# Designing a minibinder against SDA1

The binder covered a largely helical surface of Protein SDA1 from Chlamydomonadaceae, where aromatic and aliphatic side chains lay beside positively charged arginines and lysines. All structures and binding outcomes here were predicted by computer, and none was measured.

Target sequence: MSTAAELLSLQSNIKKDPDGYKDEFLLQYRHYQALLEIFKLKPSKDSREFGEVVMFMAQVSRAYPKTMAGFAGEVASLLDAHHQELDSTLRRTLVGALILMRNRAQVDAMTVLPLFFRLFRCQDKALRQQLFRHIVSDLKAANKKSRNERLNRAVQPEEHGVCVL

Starting binder sequence: DDDDDDDDEDEEEEEEEEESGFNLRRIIKMLRKEIRKVKKELRQNDDGDDDDKEDLIEVIEDMRKILEILQ

Modelled complex:
Amino acid sequence: MSTAAELLSLQSNIKKDPDGYKDEFLLQYRHYQALLEIFKLKPSKDSREFGEVVMFMAQVSRAYPKTMAGFAGEVASLLDAHHQELDSTLRRTLVGALILMRNRAQVDAMTVLPLFFRLFRCQDKALRQQLFRHIVSDLKAANKKSRNERLNRAVQPEEHGVCVL
Amino acid sequence: DDDDDDDDEDEEEEEEEEESGFNLRRIIKMLRKEIRKVKKELRQNDDGDDDDKEDLIEVIEDMRKILEILQ
């Protein structure tokens, strides 16, 4: 159906003109939906095309927020139901797509973190390293912002007039 | 003491759109639960080979590092 080069070209065109390429996007979206249904039934199937289409969908998802509203949930559900059966390369690609969308704030952390913690138990060191790097980075950014606000409050003396018991 | 109606707090689903403070507590809770599951699996894997045990230990260590960051 589509090659990686064709998807990269379409991705670039959508960035420049999302309205003008909406029909081409929708063809790929229907292709993604068909592949998703196949992998729900045969999760161990050879996976290169599906992984490429999912990553493309993640890359362009900002341009079509209404159509793509359920996309992250669908990918997460596939991973949650079939992580043991999915090809290891596909599994890492699907996680990469969710990480991309999380890094763009398109997906709430509570939507993906429970799944990511469950995926640590997959016997796949590359996957664990991918997840660890992402979770640490995401949480440090959120924690740093929250901690800076707490540190500003905590640095100000709240009760210096109180003798210690 | 006959006030078992504290379940009213479970109806705050509409208020759960609150930001990171609440989510952070749930994340810590989930992470601790997951660590306990892996520790249990490690104990039950008494007859497993050393590579399997080492993998489970690495999982626990990585999760504990994440837990430290959340504090």

The binder had 71 residues, so every residue numbered above 100 belongs to the target. Its first helix lay across Met110, Leu113, Pro114, Phe117 and Arg121, while its second ran past Phe120, Arg128, Phe132 and Leu139. Each trial made replacements in the template, meaning the best design so far, which changed only when a variant improved on it.

1. Isoleucine 27 to leucine and methionine 30 to histidine changed the first helix. Ile27 had touched Met110, Leu113 and Phe117, and Met30 had touched Met110 and Pro114. In prediction, the variant looked like a far better binder than the start, and it became the template. Leu27 kept Met110 and Leu113, His30 lay against Pro114 and Phe117, and the binder's Phe22 and Glu34 gained Leu113 and Arg118 respectively, although Ile69 lost Lys140. Histidine's flat ring may have suited the proline and phenylalanine rings, but neither replacement was tested alone.

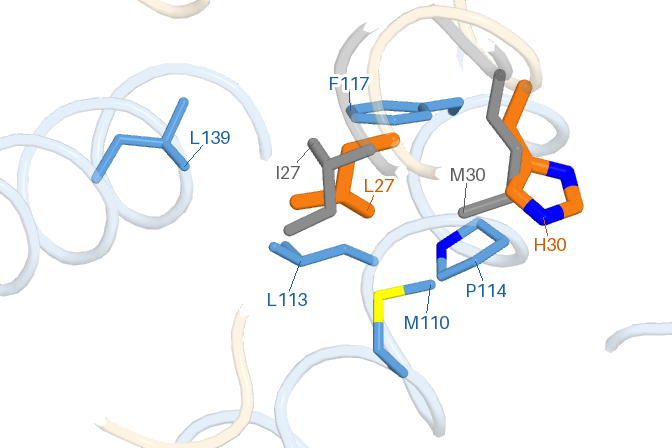
Isoleucine 27 to leucine and methionine 30 to histidine near Met110, Leu113, Pro114 and Phe117, with old side chains gray, new ones orange and target residues blue. These views use one predicted model apiece and draw its polar contacts as dashes; the discussion ignores those that don't recur across predictions.

2. Phenylalanine 22 to threonine came with glutamate 34 to leucine. From its loop, Phe22 had reached Ala109, Leu113, Leu139 and Ala142, while Glu34 had rested on Phe117 and Arg118. When these went into the binder, predicted affinity fell sharply. No reliable bound arrangement emerged. Removing a large ring from a hydrophobic patch could have been costly, as could removing an acid beside arginines.

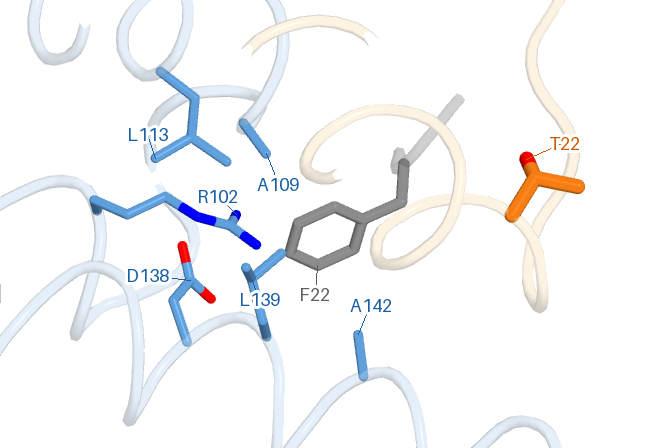
Phenylalanine 22 to threonine, overlaid on the template's pose, near Ala109, Leu113, Leu139 and Ala142.

3. Glutamate 34 to arginine was paired with valine 59 to glutamine. Glu34 had touched Phe117 and Arg118, and Val59, on the second helix, had touched Phe120 and Arg128. Against the template, the variant lost heavily on predicted affinity. It could not be placed with confidence. Arg34 may have been repelled by the target's arginines, though this trial could not separate the two replacements.

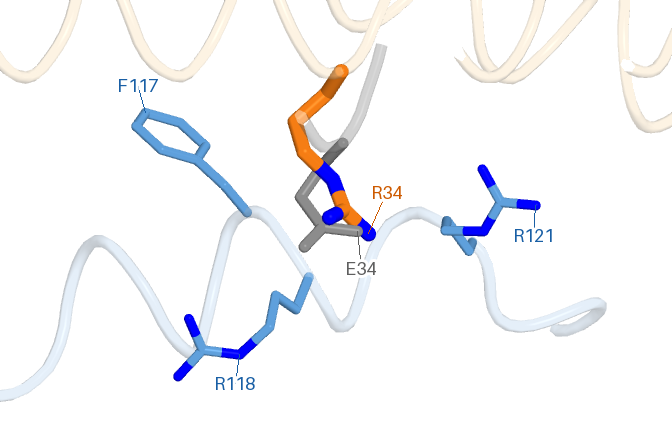
Glutamate 34 to arginine beside Phe117, Arg118 and Arg121.

4. Leucine 31 to arginine accompanied leucine 56 to methionine. Leu31, on the first helix, had leaned on Phe117, while Leu56, on the second, had no lasting target contact. The computed consequence for complex formation was a large loss. The binder's position became uncertain, perhaps because a charge sat poorly in hydrophobic packing, although Met56 may also have contributed.

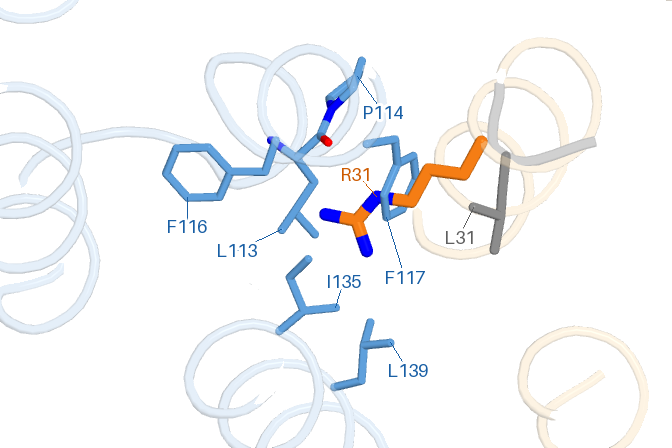
Leucine 31 to arginine, overlaid on the template's pose, near Leu113, Pro114 and Phe117.

5. Glutamate 58 to glutamine and isoleucine 69 to threonine altered the second helix. Glu58 had formed a salt bridge with Arg128, and Ile69 had covered Val136 and Leu139. The pair seemed to leave predicted affinity lower. Gln58 held no lasting contact, and Thr69 touched Leu139 and Lys140 but not Val136. Either the lost charge pair or the smaller hydrophobic surface could explain the decline.

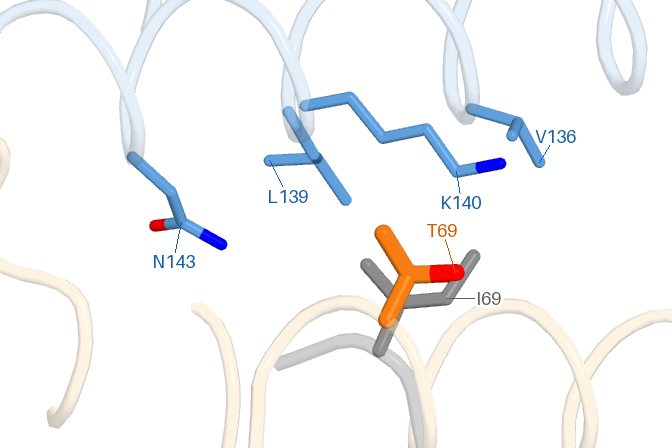
Isoleucine 69 to threonine beside Val136, Leu139 and Lys140.

6. Glutamate 41 to isoleucine was combined with methionine 63 to alanine. Glu41, on the first helix, had formed a salt bridge with Arg121, and Met63, on the second, had pressed against Phe120. As modelled, the variant looked like a far worse binder than the template. No dependable complex was found. Alanine was probably too short to cover Phe120, and isoleucine could not pair with a charge.

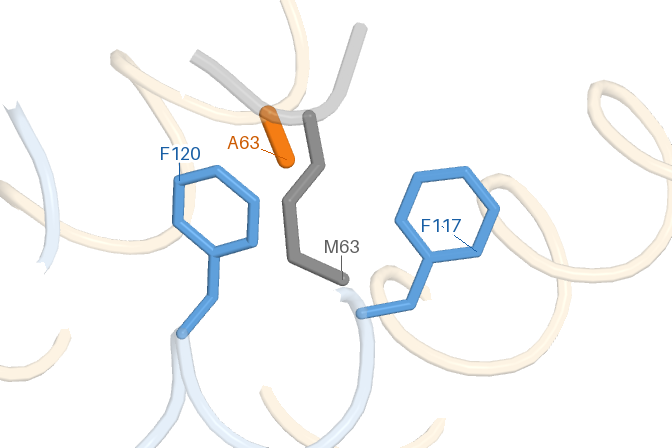
Methionine 63 to alanine beside Phe117 and Phe120.

7. Glutamate 34 to glutamine was tried alone, at the position resting on Phe117 and Arg118. When it went into the binder, predicted affinity fell. Gln34 kept both contacts, and the binder's Lys37 now touched Arg121. Because glutamine preserves glutamate's size but not its charge, the comparison suggested that negative charge itself helped beside these arginines.

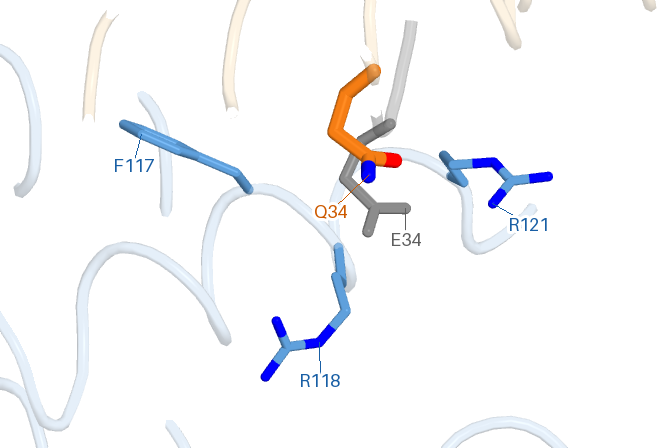
Glutamate 34 to glutamine beside Phe117, Arg118 and Arg121.

8. Asparagine 23 to serine came with isoleucine 69 to arginine. The loop residue Asn23 had touched Met110, and Ile69 had touched Val136 and Leu139. Against the template, the variant lost badly on computed affinity. The binder shifted: Ser23 only grazed Met110, Arg69 kept only Val136, and Phe22 lost Leu113. Hydrophobic packing had apparently loosened, through either replacement or both.

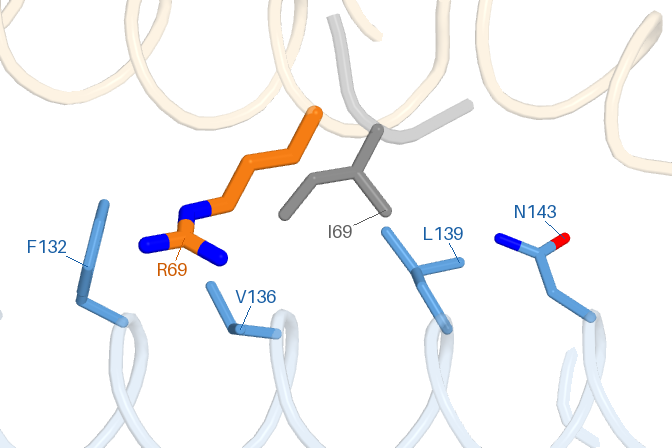
Isoleucine 69 to arginine near Phe132, Val136 and Leu139.

9. Valine 59 to lysine was joined by aspartate 62 to glutamate. Val59 had touched Phe120 and Arg128, while Asp62, a turn further along, had touched Phe120 and Phe132 and formed a salt bridge with Arg128. The predicted effect on complex formation was a large loss. Lys59 hydrogen-bonded to the backbone of Arg121 but brought its positive charge close to Arg128. Glu62 kept the bridge but lost Phe132. Repulsion, reduced packing or both may have outweighed the new bond.

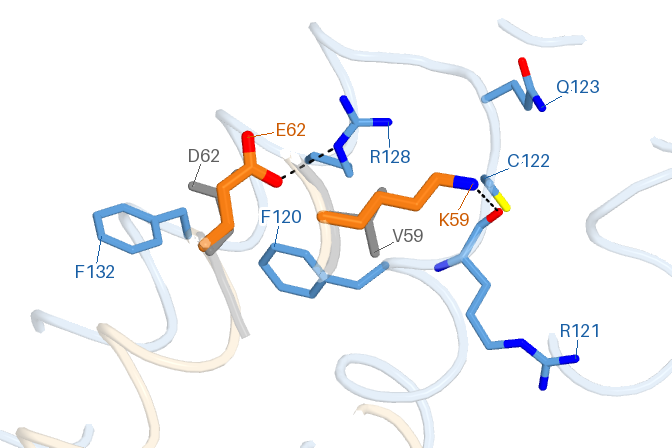
Valine 59 to lysine and aspartate 62 to glutamate near Phe120, Arg121, Arg128 and Phe132.

10. Glutamate 19 to aspartate shortened a loop residue that had no persistent target contact. It seemed to leave predicted affinity about where it was. Asp19 also stayed free of the target and carried the same charge, which probably explained the result.

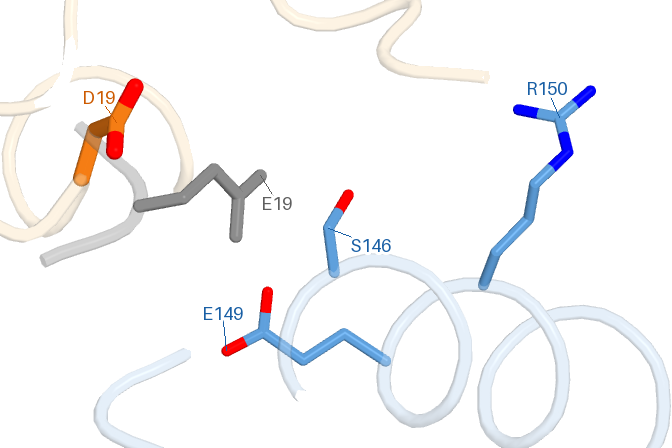
Glutamate 19 to aspartate, shown with Ser146, Glu149 and Arg150.

11. Valine 59 to alanine was paired with leucine 70 to asparagine. Val59 had met Phe120 and Arg128, and Leu70, at the end of the second helix, had met Leu139. In prediction, the variant looked like a far worse binder. Its placement was unresolved. Both replacements removed hydrophobic surface, which may have weakened the helix's hold in two places.

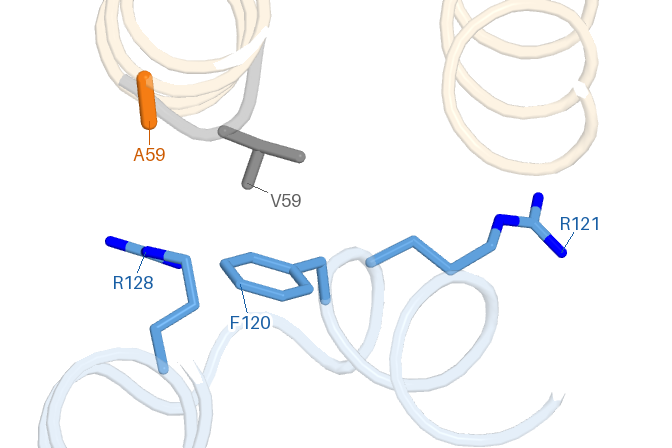
Valine 59 to alanine, overlaid on the template's pose, near Phe120, Arg121 and Arg128.

12. Aspartate 55 to glutamate lengthened a second-helix residue that had formed a salt bridge with Arg128. When it went into the binder, predicted affinity held, and the template kept Asp55. Glu55 preserved the bridge and also touched Gln123, suggesting that either acid could reach its partner.

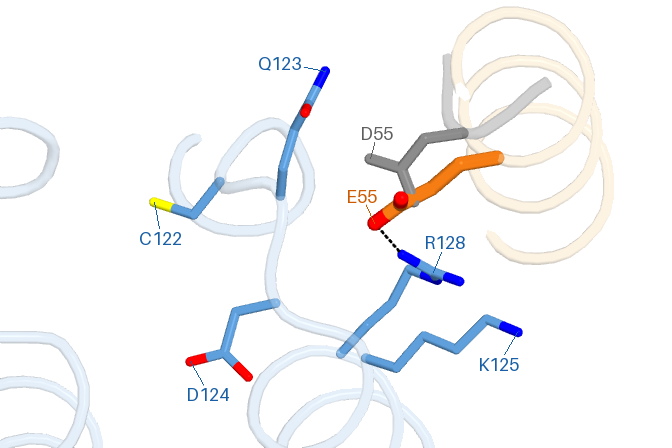
Aspartate 55 to glutamate near Gln123, Lys125 and Arg128.

13. Glutamate 41 to serine accompanied lysine 65 to arginine. Glu41 had paired with Arg121, and Lys65, on the second helix, had lain against Phe132. Against the template, the variant roughly tied on predicted affinity and was not kept. Ser41 lost the salt bridge, while Arg65 still touched Phe132. Unless Arg65 compensated, that bridge was dispensable, which pointed tentatively to the loss of Met63 in trial 6.

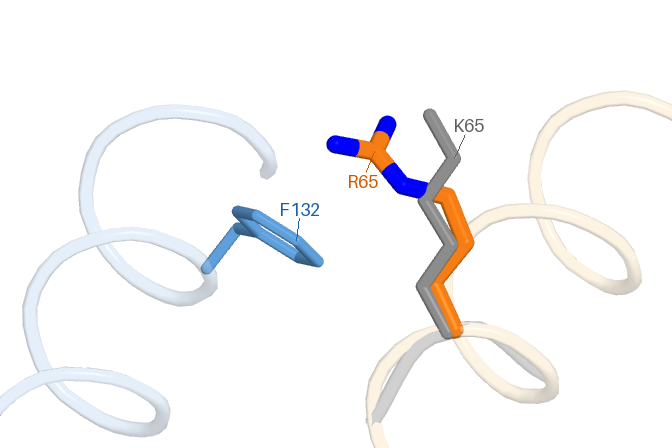
Lysine 65 to arginine beside Phe132.

14. Leucine 27 to valine came with valine 59 to threonine. Leu27 had touched Met110 and Leu113, and Val59 had touched Phe120 and Arg128. The modelled consequence for complex formation was a large loss. Val27 exchanged Met110 for Phe117, while Thr59 kept both partners. These modest contact changes did not explain so large a drop.

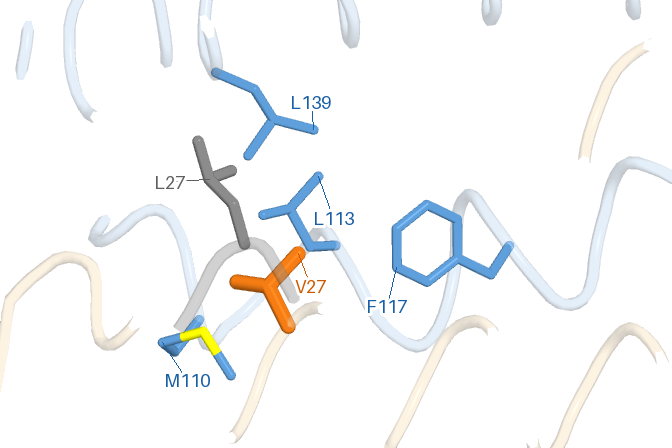
Leucine 27 to valine near Met110, Leu113 and Phe117, with the old binder overlaid on the new pose.

15. Valine 59 to glutamine was tried alone, at the position touching Phe120 and Arg128. It seemed to leave predicted affinity higher, and the variant became the template. Gln59 kept both contacts, reached Arg121 and hydrogen-bonded to its backbone. Arg121 also gained a salt bridge from Glu34 and a contact from Lys37. Glutamine probably offered the bond that lysine had made, without a positive charge beside Arg128. This also implicated Arg34 in the loss in trial 3.

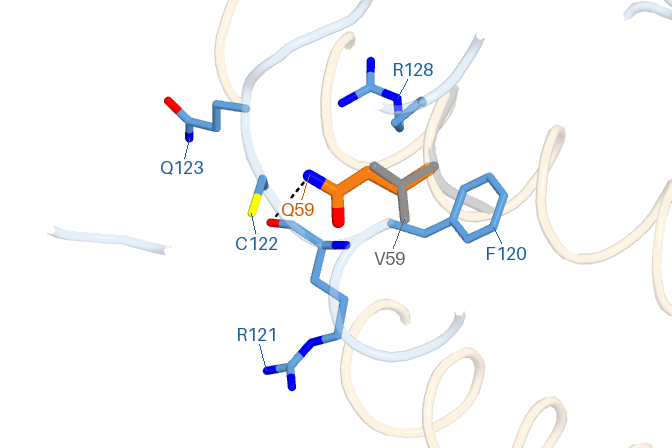
Valine 59 to glutamine near Phe120, Arg121 and Arg128, with the old binder overlaid on the new pose.

16. Glutamate 13 to glutamine neutralized a loop residue with no lasting target contact. As modelled, the variant looked like neither a better nor a worse binder, and the template stood. Gln13 likewise found no partner, probably lying too far away to matter.

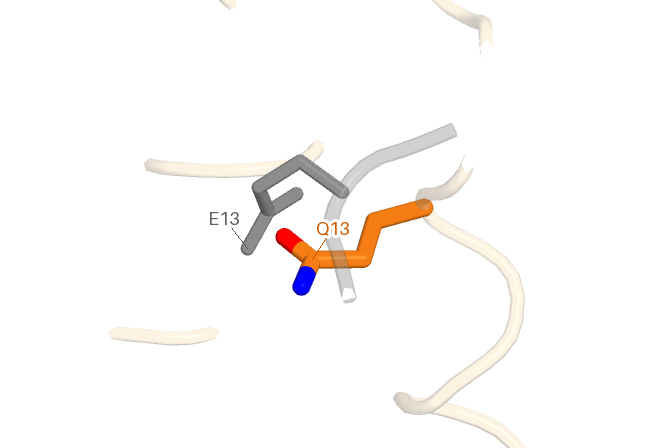
Glutamate 13 to glutamine, with the old binder overlaid on the new pose and no target residue close enough to draw.

The best design carried isoleucine 27 to leucine, methionine 30 to histidine and valine 59 to glutamine. It was predicted to bind far better than the start, and its interface was modelled with confidence.

Final binder sequence: DDDDDDDDEDEEEEEEEEESGFNLRRLIKHLRKEIRKVKKELRQNDDGDDDDKEDLIEQIEDMRKILEILQ

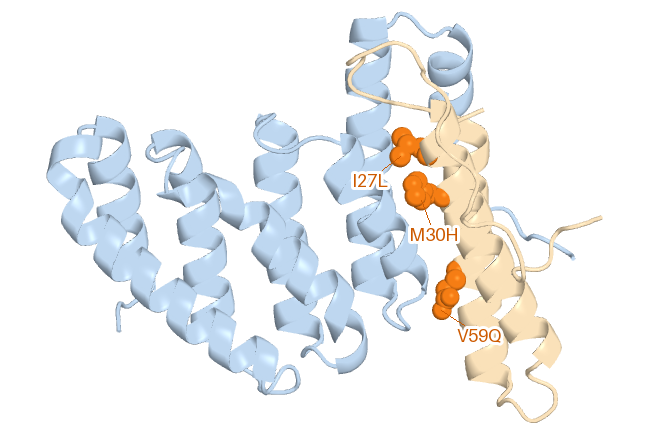
The final complex, with the target pale blue, the binder pale orange and side chains that differ from the start as orange spheres.

The predictions favored a binder that covered the target's hydrophobic surface: Phe22 among Ala109, Leu113, Leu139 and Ala142; Leu27, His30 and Leu31 across the stretch from Met110 to Phe117; Met63 and the untested Ile66 on Phe120; and Ile69 and Leu70 around Leu139. Along the charged edge, they favored glutamate at 34 near Arg118 and Arg121, acids at 55, 58 and 62 around Arg128, and a neutral glutamine at 59 reaching the backbone of Arg121. Positions 13, 19, 41 and 65 tolerated some change.

The predictions argued against removing the charge at 34, placing positive charges at 31, 34, 59 or 69, and shrinking the hydrophobic side chains at 22, 27, 63, 69 or 70 or making them polar. Only the preferences for glutamate at 34 and glutamine at 59 were isolated by single replacements, so the others remained less certain.